# Antibody Fv designs against an HxlR-type protein

The target was an HTH hxlR-type domain-containing protein from Lactobacillaceae. The site spanned helices and loops near its N-terminus, a later helix, and the C-terminal tail.

Target sequence: MYENEFDATMQLIRGKWKIRLIYELDSNPHSRFNNLQRNLKTITHKILAEQIQQMIDDNLVERHDFHEQPLHVEYNLTKKGKSLVPVVDVICDWGLENIDHLKLRETLCN

Starting Fv: VH: EVQLVESGGGLVQPKGSLKLSCAASGFTFDYTRMNWVRQAPGKGLEWVARITVFLNRAVTYYADSVKDRFTISRDDSQSMLYLQMNNLKTEDTAMYYCVRNRFNYWGQGTSVTVSS VL: DIQMTQSPASLSASVGETVTITCRASGNILNGLAWFQQKQGKSPQLLVYNANNLKDGVPSRFSGSGSGTQYSLKINSLQPEDFGSYYCQHKLEPPFTFGGGTKLEIK

The predicted pose of the binder on its target:
């Protein structure tokens, strides 16, 4: 039970990594775990695994095991996950317009 | 699979008009930021225009070289992006590319030639 | 508006060599920089985004680096399929201007 729509939505995307992962998977469909970890730079293997599993449980990410040797697993946004991309875009555009660029280490919006 | 297919290019005289189209598939087009980028023959890439949606309104951006002459628009029900080009000049001669969001997917381009 | 100065404009190198292409922005672009490859007669293809993130499927011999106003694309052990034109682009905010391009020709 959620208090409201904001509560429900924020629980799906809250935290340091979930919005970043939505953007990464939108940019790189069929991503491998190690590629996601590399492109997020500072995320640990353990944290990435936990974030991905939470997003799978929330039906934002799907995992595809190709049952090969060596192991071949790919990750994609689900239809629900893809529908969040425009929402994240709006958040990013607002931030870029309203946050002093001198307070940003990097821009990820475009 | 993401696909972007441009059409509507051709030969047009200076001061003429032309409307380019881009058919999009393989992703959620609604509210996705879209761009046009052009490349004059033998020259580099030039960003032309962007359309996004903010607060249920289309928000558009244009390069100075095309401002007030070109209009970017979209029809989300048909997953179509458009570029209306008016008062065309010879320097508008280029290949025009439809480009998704953060420039990660490009169409094959449609050729526009402005010549008398 | 941010202007992008790309160098060199053209470059000739042999298969197996390592080359570096540079881009300078007229102001801080906060690592909002992309590199594109364009083969003759084809659409541009994204290689690197956010200055040093490889697009999926891009060989690891490509790497991006830099920060602030200065950025580079390095190609180790050039292969025949690497020849073509390369462009940088800043992605801070519109207008999203491109560098002038580098034509990479194989000797």
């Amino acid at each position: 039970m959620y208090e409201n729509e904001f509560d429900a939505t924020m629980q799906l995307i809250r935290g340091k990594w979930k919005i970043r992962l939505i953007y990464e998977l939108d940019s790189n469909p069929h991503s491998r775990f190690n590629n996601l970890q590399r492109n997020l730079k500072t995320i640990t293997h353990k944290i990435l695994a936990e974030q991905i599993q939470q997003m799978i449980d929330d039906n934002l990410v799907e995992r595809h095991d190709f049952h090969e040797q060596p192991l071949h697993v790919e990750y994609n946004l689900t239809k629900k996950g893809k529908s969040l991309v425009p929402v994240v875009d709006v958040i990013c555009d607002w931030g870029l317009e309203n946050i002093d660029h001198l307070k940003l280490r990097e821009t990820l919006c475009n | 699979e993401v696909q972007l297919v441009e059409s509507g290019g051709g030969l047009v005289q200076p001061k003429g008009s032309l409307k380019l189209s881009c058919a999009a598939s393989g992703f959620t087009f609604d509210y996705t930021r879209m761009n046009w980028v052009r490349q004059a023959p033998g020259k580099g890439l030039e960003w032309v225009a962007r359309i996004t949606v903010f607060l249920n309104r289309a928000v558009t951006y244009y390069a100075d070289s095309v401002k007030d002459r070109f209009t970017i628009s979209r029809d989300d029900s048909q997953s179509m992006l458009y570029l209306q080009m008016n008062n065309l000049k010879t320097e508008d001669t280029a290949m025009y590319y439809c480009v998704r969001n953060r420039f990660n997917y490009w169409g094959q381009g449609t050729s526009v030639t402005v010549s008398s | 508006d941010i202007q992008m100065t790309q160098s060199p404009a053209s470059l000739s190198a042999s298969v197996g060599e390592t080359v570096t292409i540079t881009c300078r922005a007229s102001g801080n672009i906060l690592n909002g920089l992309a590199w594109f490859q364009q083969k003759q007669g084809k659409s541009p293809q994204l290689l690197v985004y956010n200055a040093n993130n490889l697009k999926d499927g891009v060989p690891s011999r490509f790497s991006g680096s830099g920060s602030g106003t200065q950025y580079s694309l390095k190609i180790n052990s050039l292969q025949p399929e690497d020849f073509g034109s390369y462009y940088c682009q800043h992605k801070l905010e519109p207008p999203f201007t491109f560098g002038g391009g580098t034509k990479l020709e194989i000797k």

All structures and effects on binding here were a prediction model's presumably sensible estimates, and none was measured. Binder residues are marked VH or VL, unmarked residues belong to the target, and numbering is sequential along each chain.

## The VL framework and neighbouring loops

The first mutant, VL Y49Q, replaced a framework tyrosine that hydrogen-bonded to E24, N28 and N39. It scored above the starting design and became the parent sequence. The glutamine made no lasting contact, but the Fv shifted, bringing VH G26, VH F27 and VH T28 against H30, P29 and K82. These contacts may have offset the loss of salt bridges to D26 and D93.

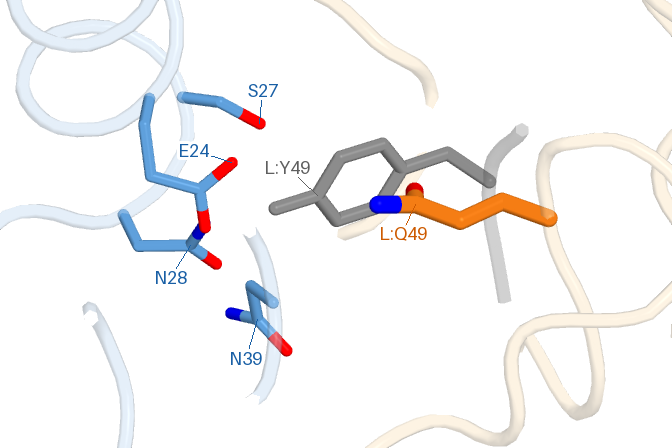
VL Y49Q beside E24, S27, N28 and N39, with the old side chain gray, the new one orange and target residues blue. Each close-up shows one of several predicted models, with close polar atoms joined by dashes; the text counts only contacts that most of the models share.

VH Y31F was combined with VL K55M/K91H. VH Y31 had rested on K82, S83 and P86, VL K55 had no stable partner, and VL K91 hydrogen-bonded to N110. The mutant scored far below the parent sequence. It could not be placed reliably on the target, so there were no contacts to explain the drop.

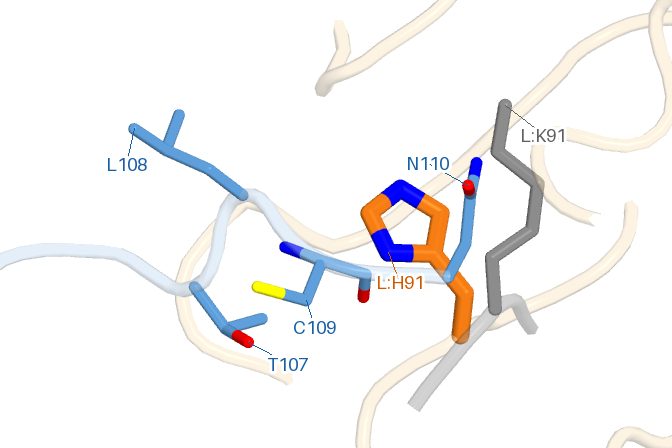
VL K91H with T107, L108, C109 and N110.

Next came VH R100K with VL N53Y. The arginine had bonded to the backbone of D26 and S27, while the asparagine only grazed K41. This pair scored well below the parent sequence. The lysine formed a salt bridge with D26 and the tyrosine lay against N39 and K41, but the Fv moved and gave up its recent CDR-H1 contacts, which perhaps cost more.

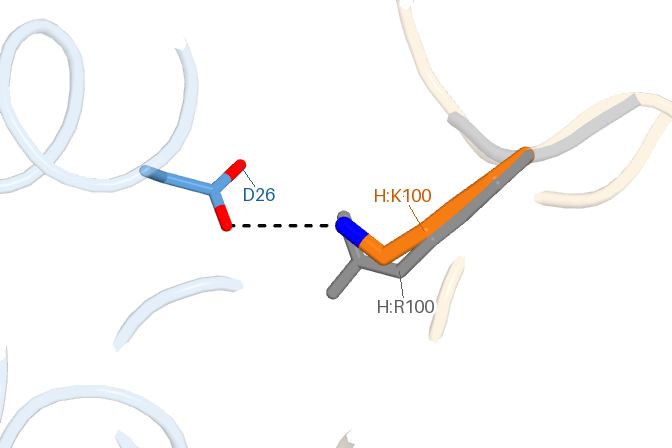
VH R100K near D26, with the old binder laid onto the new pose.

## CDR-H1 and CDR-L2

VH Y31F with VL N53S/L54Y altered the tyrosine on the P86 helix, the asparagine near K41 and a leucine with no regular contact. The result scored below the parent sequence. In a shifted pose, VL S53 bonded to N39, and VL Y54 leaned on R38 while its backbone bonded to N28, N35 and N39. VH F31 only brushed P86, so losses on the VH side may have outweighed these gains.

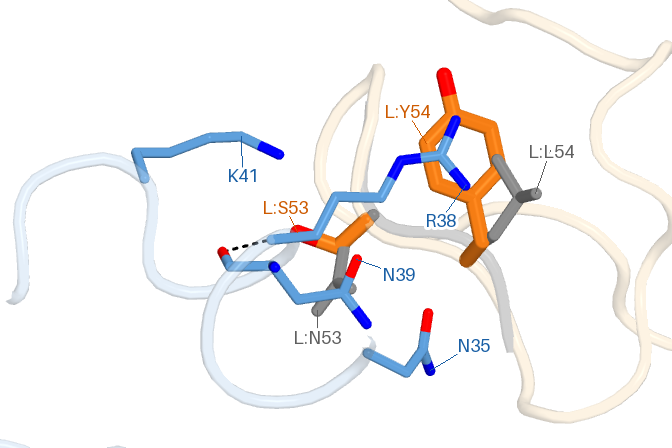
VL N53S/L54Y with N35, R38, N39 and K41, the old binder overlaid on the new pose.

In VH T28P/Y31V with VL D56Q, the old VH residues had both touched K82, and the aspartate had bonded to N35 and paired with R38. The mutant scored far below the parent sequence. The pose moved, leaving VH P28 unengaged, VH V31 on P86 alone and VL Q56 against N28. Proline lacks a backbone NH and glutamine lacks a charge, so either could have removed a useful polar contact.

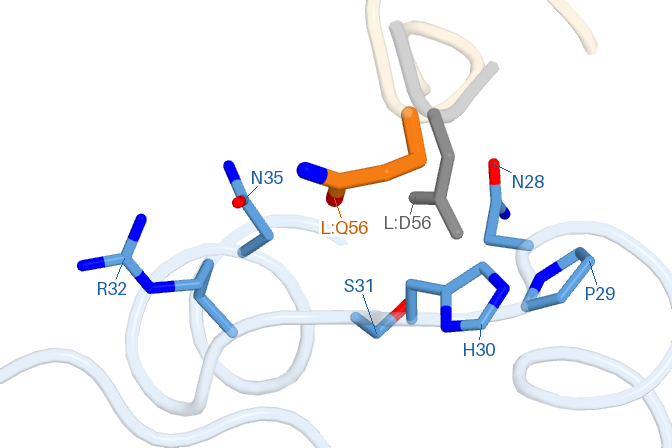
VL D56Q beside N28 through R32 and N35, with the old binder superposed on the new pose.

## CDR-H3 and CDR-L3 around N110

VH Y31F/R102K paired the change on the P86 helix with one at an arginine that touched Y23 and N110 and bonded to the L108 backbone. It scored below the parent sequence. After another shift, the phenylalanine kept only P86, and the lysine contacted Y23 and S27 but left the tail. Arginine's broad guanidinium group may be better at spanning both regions.

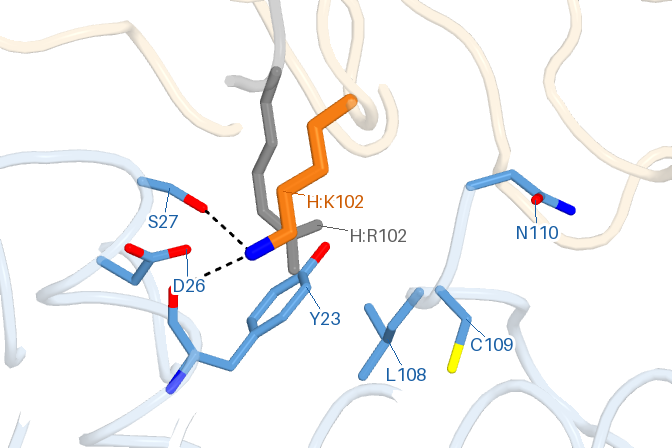
VH R102K among Y23, D26, S27 and L108 through N110.

VH R102K was then joined with VL K91H, replacing two residues that both contacted N110. This mutant scored far below the parent sequence. No dependable pose emerged, so disruption around N110 was only a plausible guess.

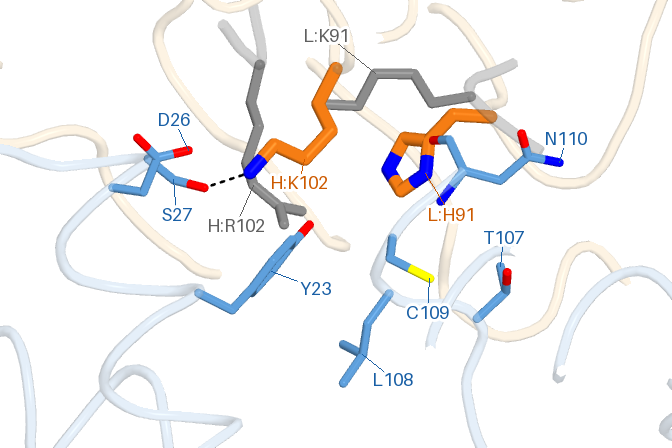
VH R102K and VL K91H with Y23, D26, S27 and T107 through N110.

## The N28 loop, the P86 helix and the tail

VH T28E came with VL Q49Y/L54Y, which included a return to the original framework tyrosine. VH T28 had contacted K82, and neither VL residue had a consistent partner. The combination scored far above the parent sequence and replaced it. VH E28 lay against K79 and K82, a suitable setting for an acid. VL Y49 regained its bonds to E24, N28 and N39, while VL Y54 rested on R38 and made backbone bonds to N28, N35 and N39. The tyrosines may have supported one another, since VL Y49 had earlier been dispensable and VL L54Y had appeared in a losing mutant, but no change was isolated.

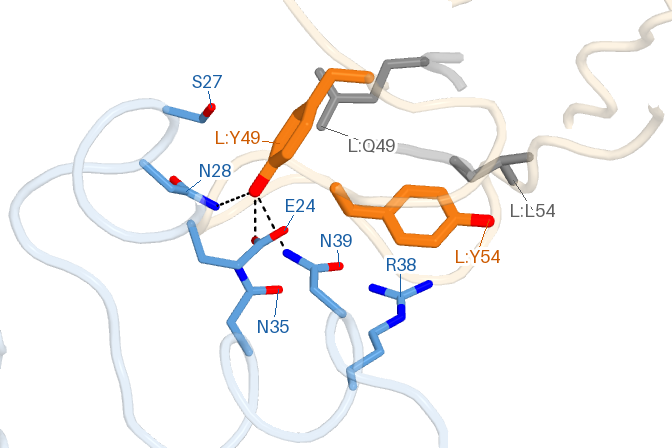
VL Q49Y/L54Y with E24, S27, N28, N35, R38 and N39.

On this background, VH R102K was tried with VL N53S/K91H. VH R102 had linked D26 to the tail, VL N53 bonded to E24, N39 and K41, and VL K91 bonded to N110. The mutant scored well below the parent sequence. The new lysine kept the D26 salt bridge but lost L108, and the serine kept only N39. Neither VL H91 nor VH R50 bonded to N110, suggesting that a thinner hydrogen-bond network was responsible.

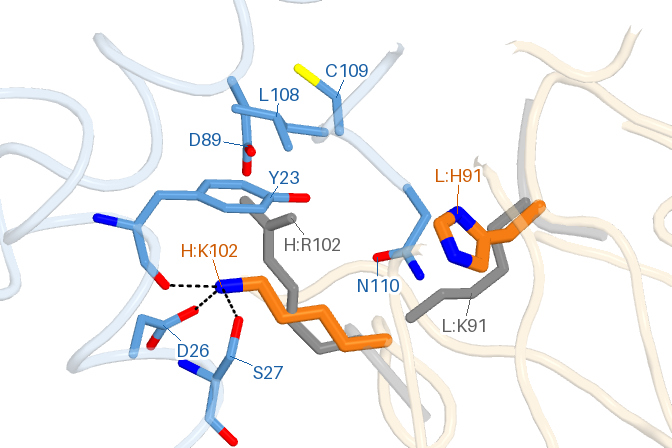
VH R102K and VL K91H near Y23, D26, S27, D89 and L108 through N110.

VH V53T with VL K55M replaced a valine on P86 and a lysine on N28. Scoring above the parent sequence, this mutant was carried forward. The threonine only skimmed P86 and the methionine stayed on N28, while VH L55 reached V87 and VL D56 reached S31. The benefit may therefore have come through neighbouring residues.

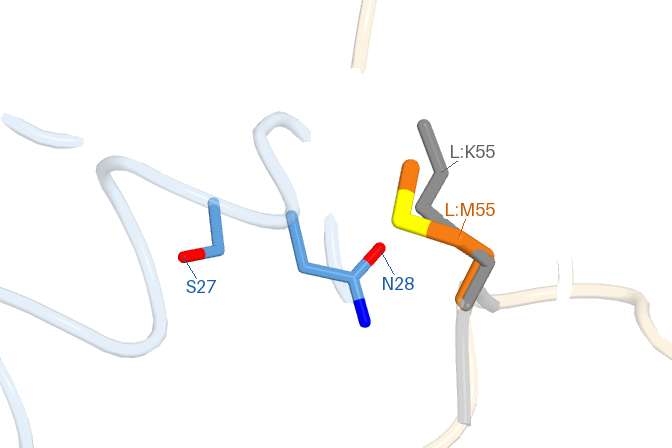
VL K55M beside S27 and N28.

## The VL loops along the tail and K41

VL M55V/L92F changed that methionine on N28 and a leucine lying against H101 and T107. It scored about level with the parent sequence, which was kept. The valine made only glancing contacts, and the phenylalanine touched L96 and H101 while retaining the backbone bond to N110. Small gains and losses possibly cancelled.

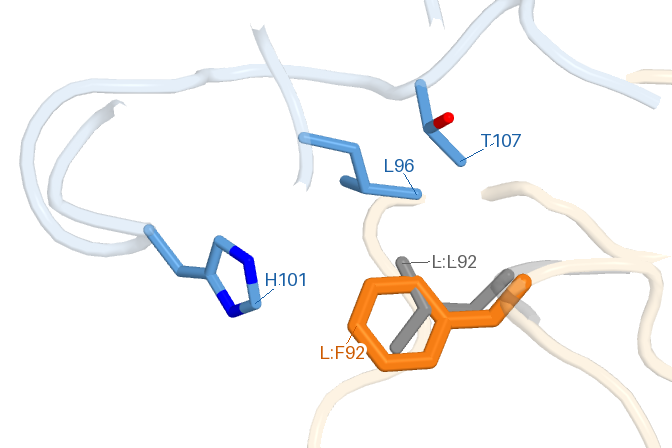
VL L92F with L96, H101 and T107.

In VL L30R/N53D, the leucine had nestled against H101, L104, E106 and T107, and the asparagine had bonded to E24, N39 and K41. The pair scored far below the parent sequence. The arginine kept the backbone pairing with T107 and added bonds to H101 and L104. The aspartate formed salt bridges with R20 and K41 but sat close to E24. Repulsion there, or the cost of burying new charges, may have outweighed the added contacts.

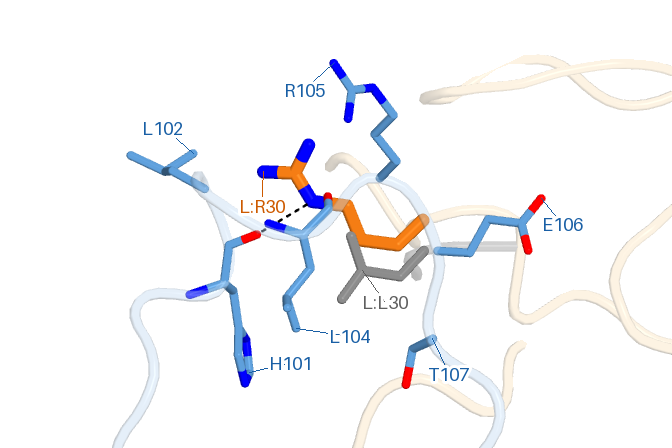
VL L30R against H101, L102 and L104 through T107.

VH R100F with VL N52Q replaced an arginine that by now only brushed D26 and P29, and an asparagine bonded to K41. The score was essentially unchanged, and neither change was adopted. The phenylalanine found no steady partner and the glutamine kept the backbone bond to K41, suggesting that neither original side chain mattered much in this pose.

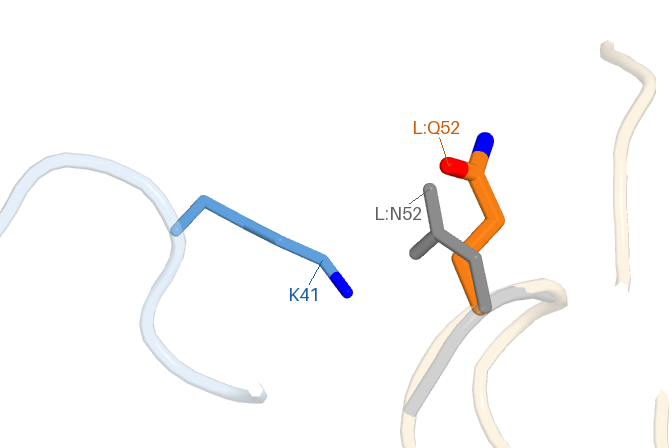
VL N52Q next to K41.

## CDR-H2 at P86 and CDR-L2 at R38

VH L55I altered a leucine lying across P86 and V87. It scored on a par with the parent sequence and was not retained. Isoleucine held P86 but lost V87, so the latter contact appeared to be dispensable.

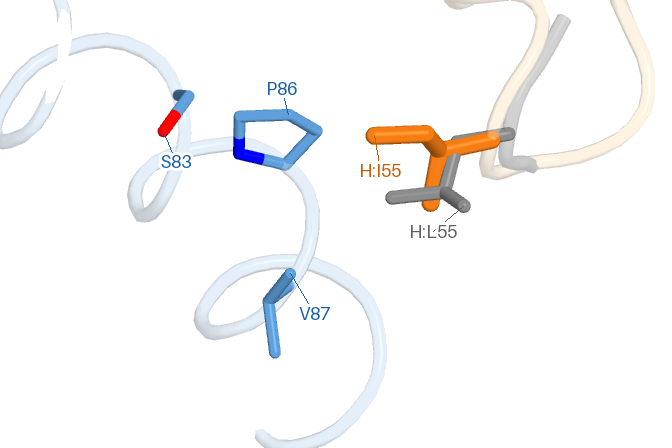
VH L55I with S83, P86 and V87.

VL G32Q/Y54H/F96M replaced a glycine just reaching T107, the tyrosine on R38 and a phenylalanine against N110. This set scored far below the parent sequence. The glutamine bonded to T107 and C109 and the histidine to R38, yet the methionine scarcely met N110, and VH Y31 lost K82 and S83. The extra hydrogen bonds apparently did not make up for poorer aromatic packing.

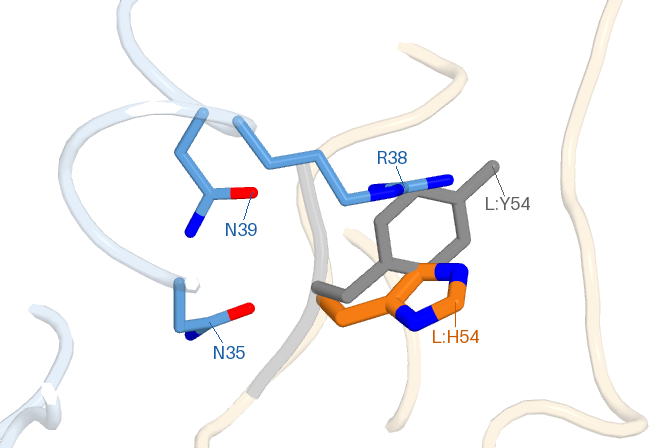
VL Y54H beside N35, R38 and N39.

VH Y31R with VL Y54P exchanged the tyrosine on K82, S83 and P86 and the one on R38. Together they scored far below the parent sequence. The arginine touched only P86, and the proline stayed on R38 but lost the backbone bond to N35. A positive charge near K82 and proline's constrained backbone were both possible causes.

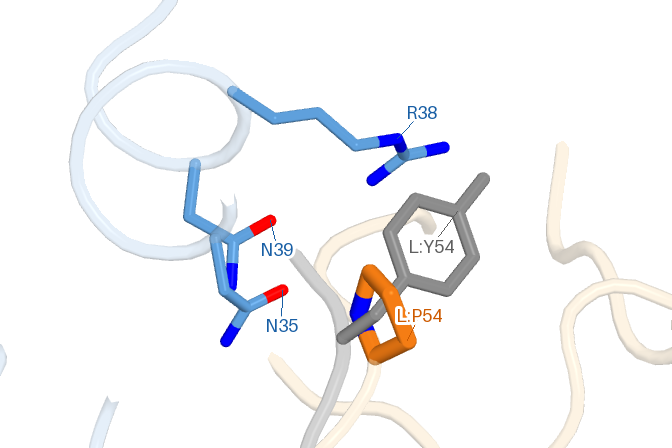
VL Y54P with N35, R38 and N39.

## The whole interface

The best design carried VH T28E/V53T and VL L54Y/K55M. It scored far above the start, and its interface was predicted with confidence.

Final Fv: VH: EVQLVESGGGLVQPKGSLKLSCAASGFEFDYTRMNWVRQAPGKGLEWVARITTFLNRAVTYYADSVKDRFTISRDDSQSMLYLQMNNLKTEDTAMYYCVRNRFNYWGQGTSVTVSS VL: DIQMTQSPASLSASVGETVTITCRASGNILNGLAWFQQKQGKSPQLLVYNANNYMDGVPSRFSGSGSGTQYSLKINSLQPEDFGSYYCQHKLEPPFTFGGGTKLEIK

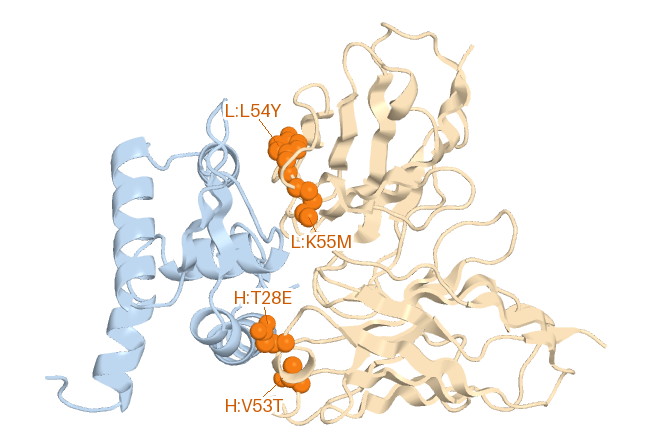
The final complex, with the target pale blue, the binder pale orange and side chains that differ from the start as orange spheres.

The predictions favored a binder that held three regions at once. On the P86 helix, they favored an acid at VH 28 beside K82, tyrosine at VH 31 and an aliphatic residue at VH 55. From E24 to K41, they favored tyrosines at VL 49 and VL 54 together, a neutral amide at VL 53 and a CDR-L2 backbone free to hydrogen-bond. At the tail, hydrophobic VL L30, VL L92 and VL F96 supplied packing, while VL K91, VH R33 and VH R50 bonded to N110. VH R102 tied the tail to the acidic D26 and D89.

VH 100, VL 52, VL 55 and VL 92 tolerated some variation. Every mutant replacing VH Y31, VH R102, VL N53 or VL K91 scored lower, although always alongside other changes. With that caveat, the predictions argued against altering those residues, placing an acid beside E24, putting proline into contacting loops, or trading hydrophobic packing for extra polar contacts.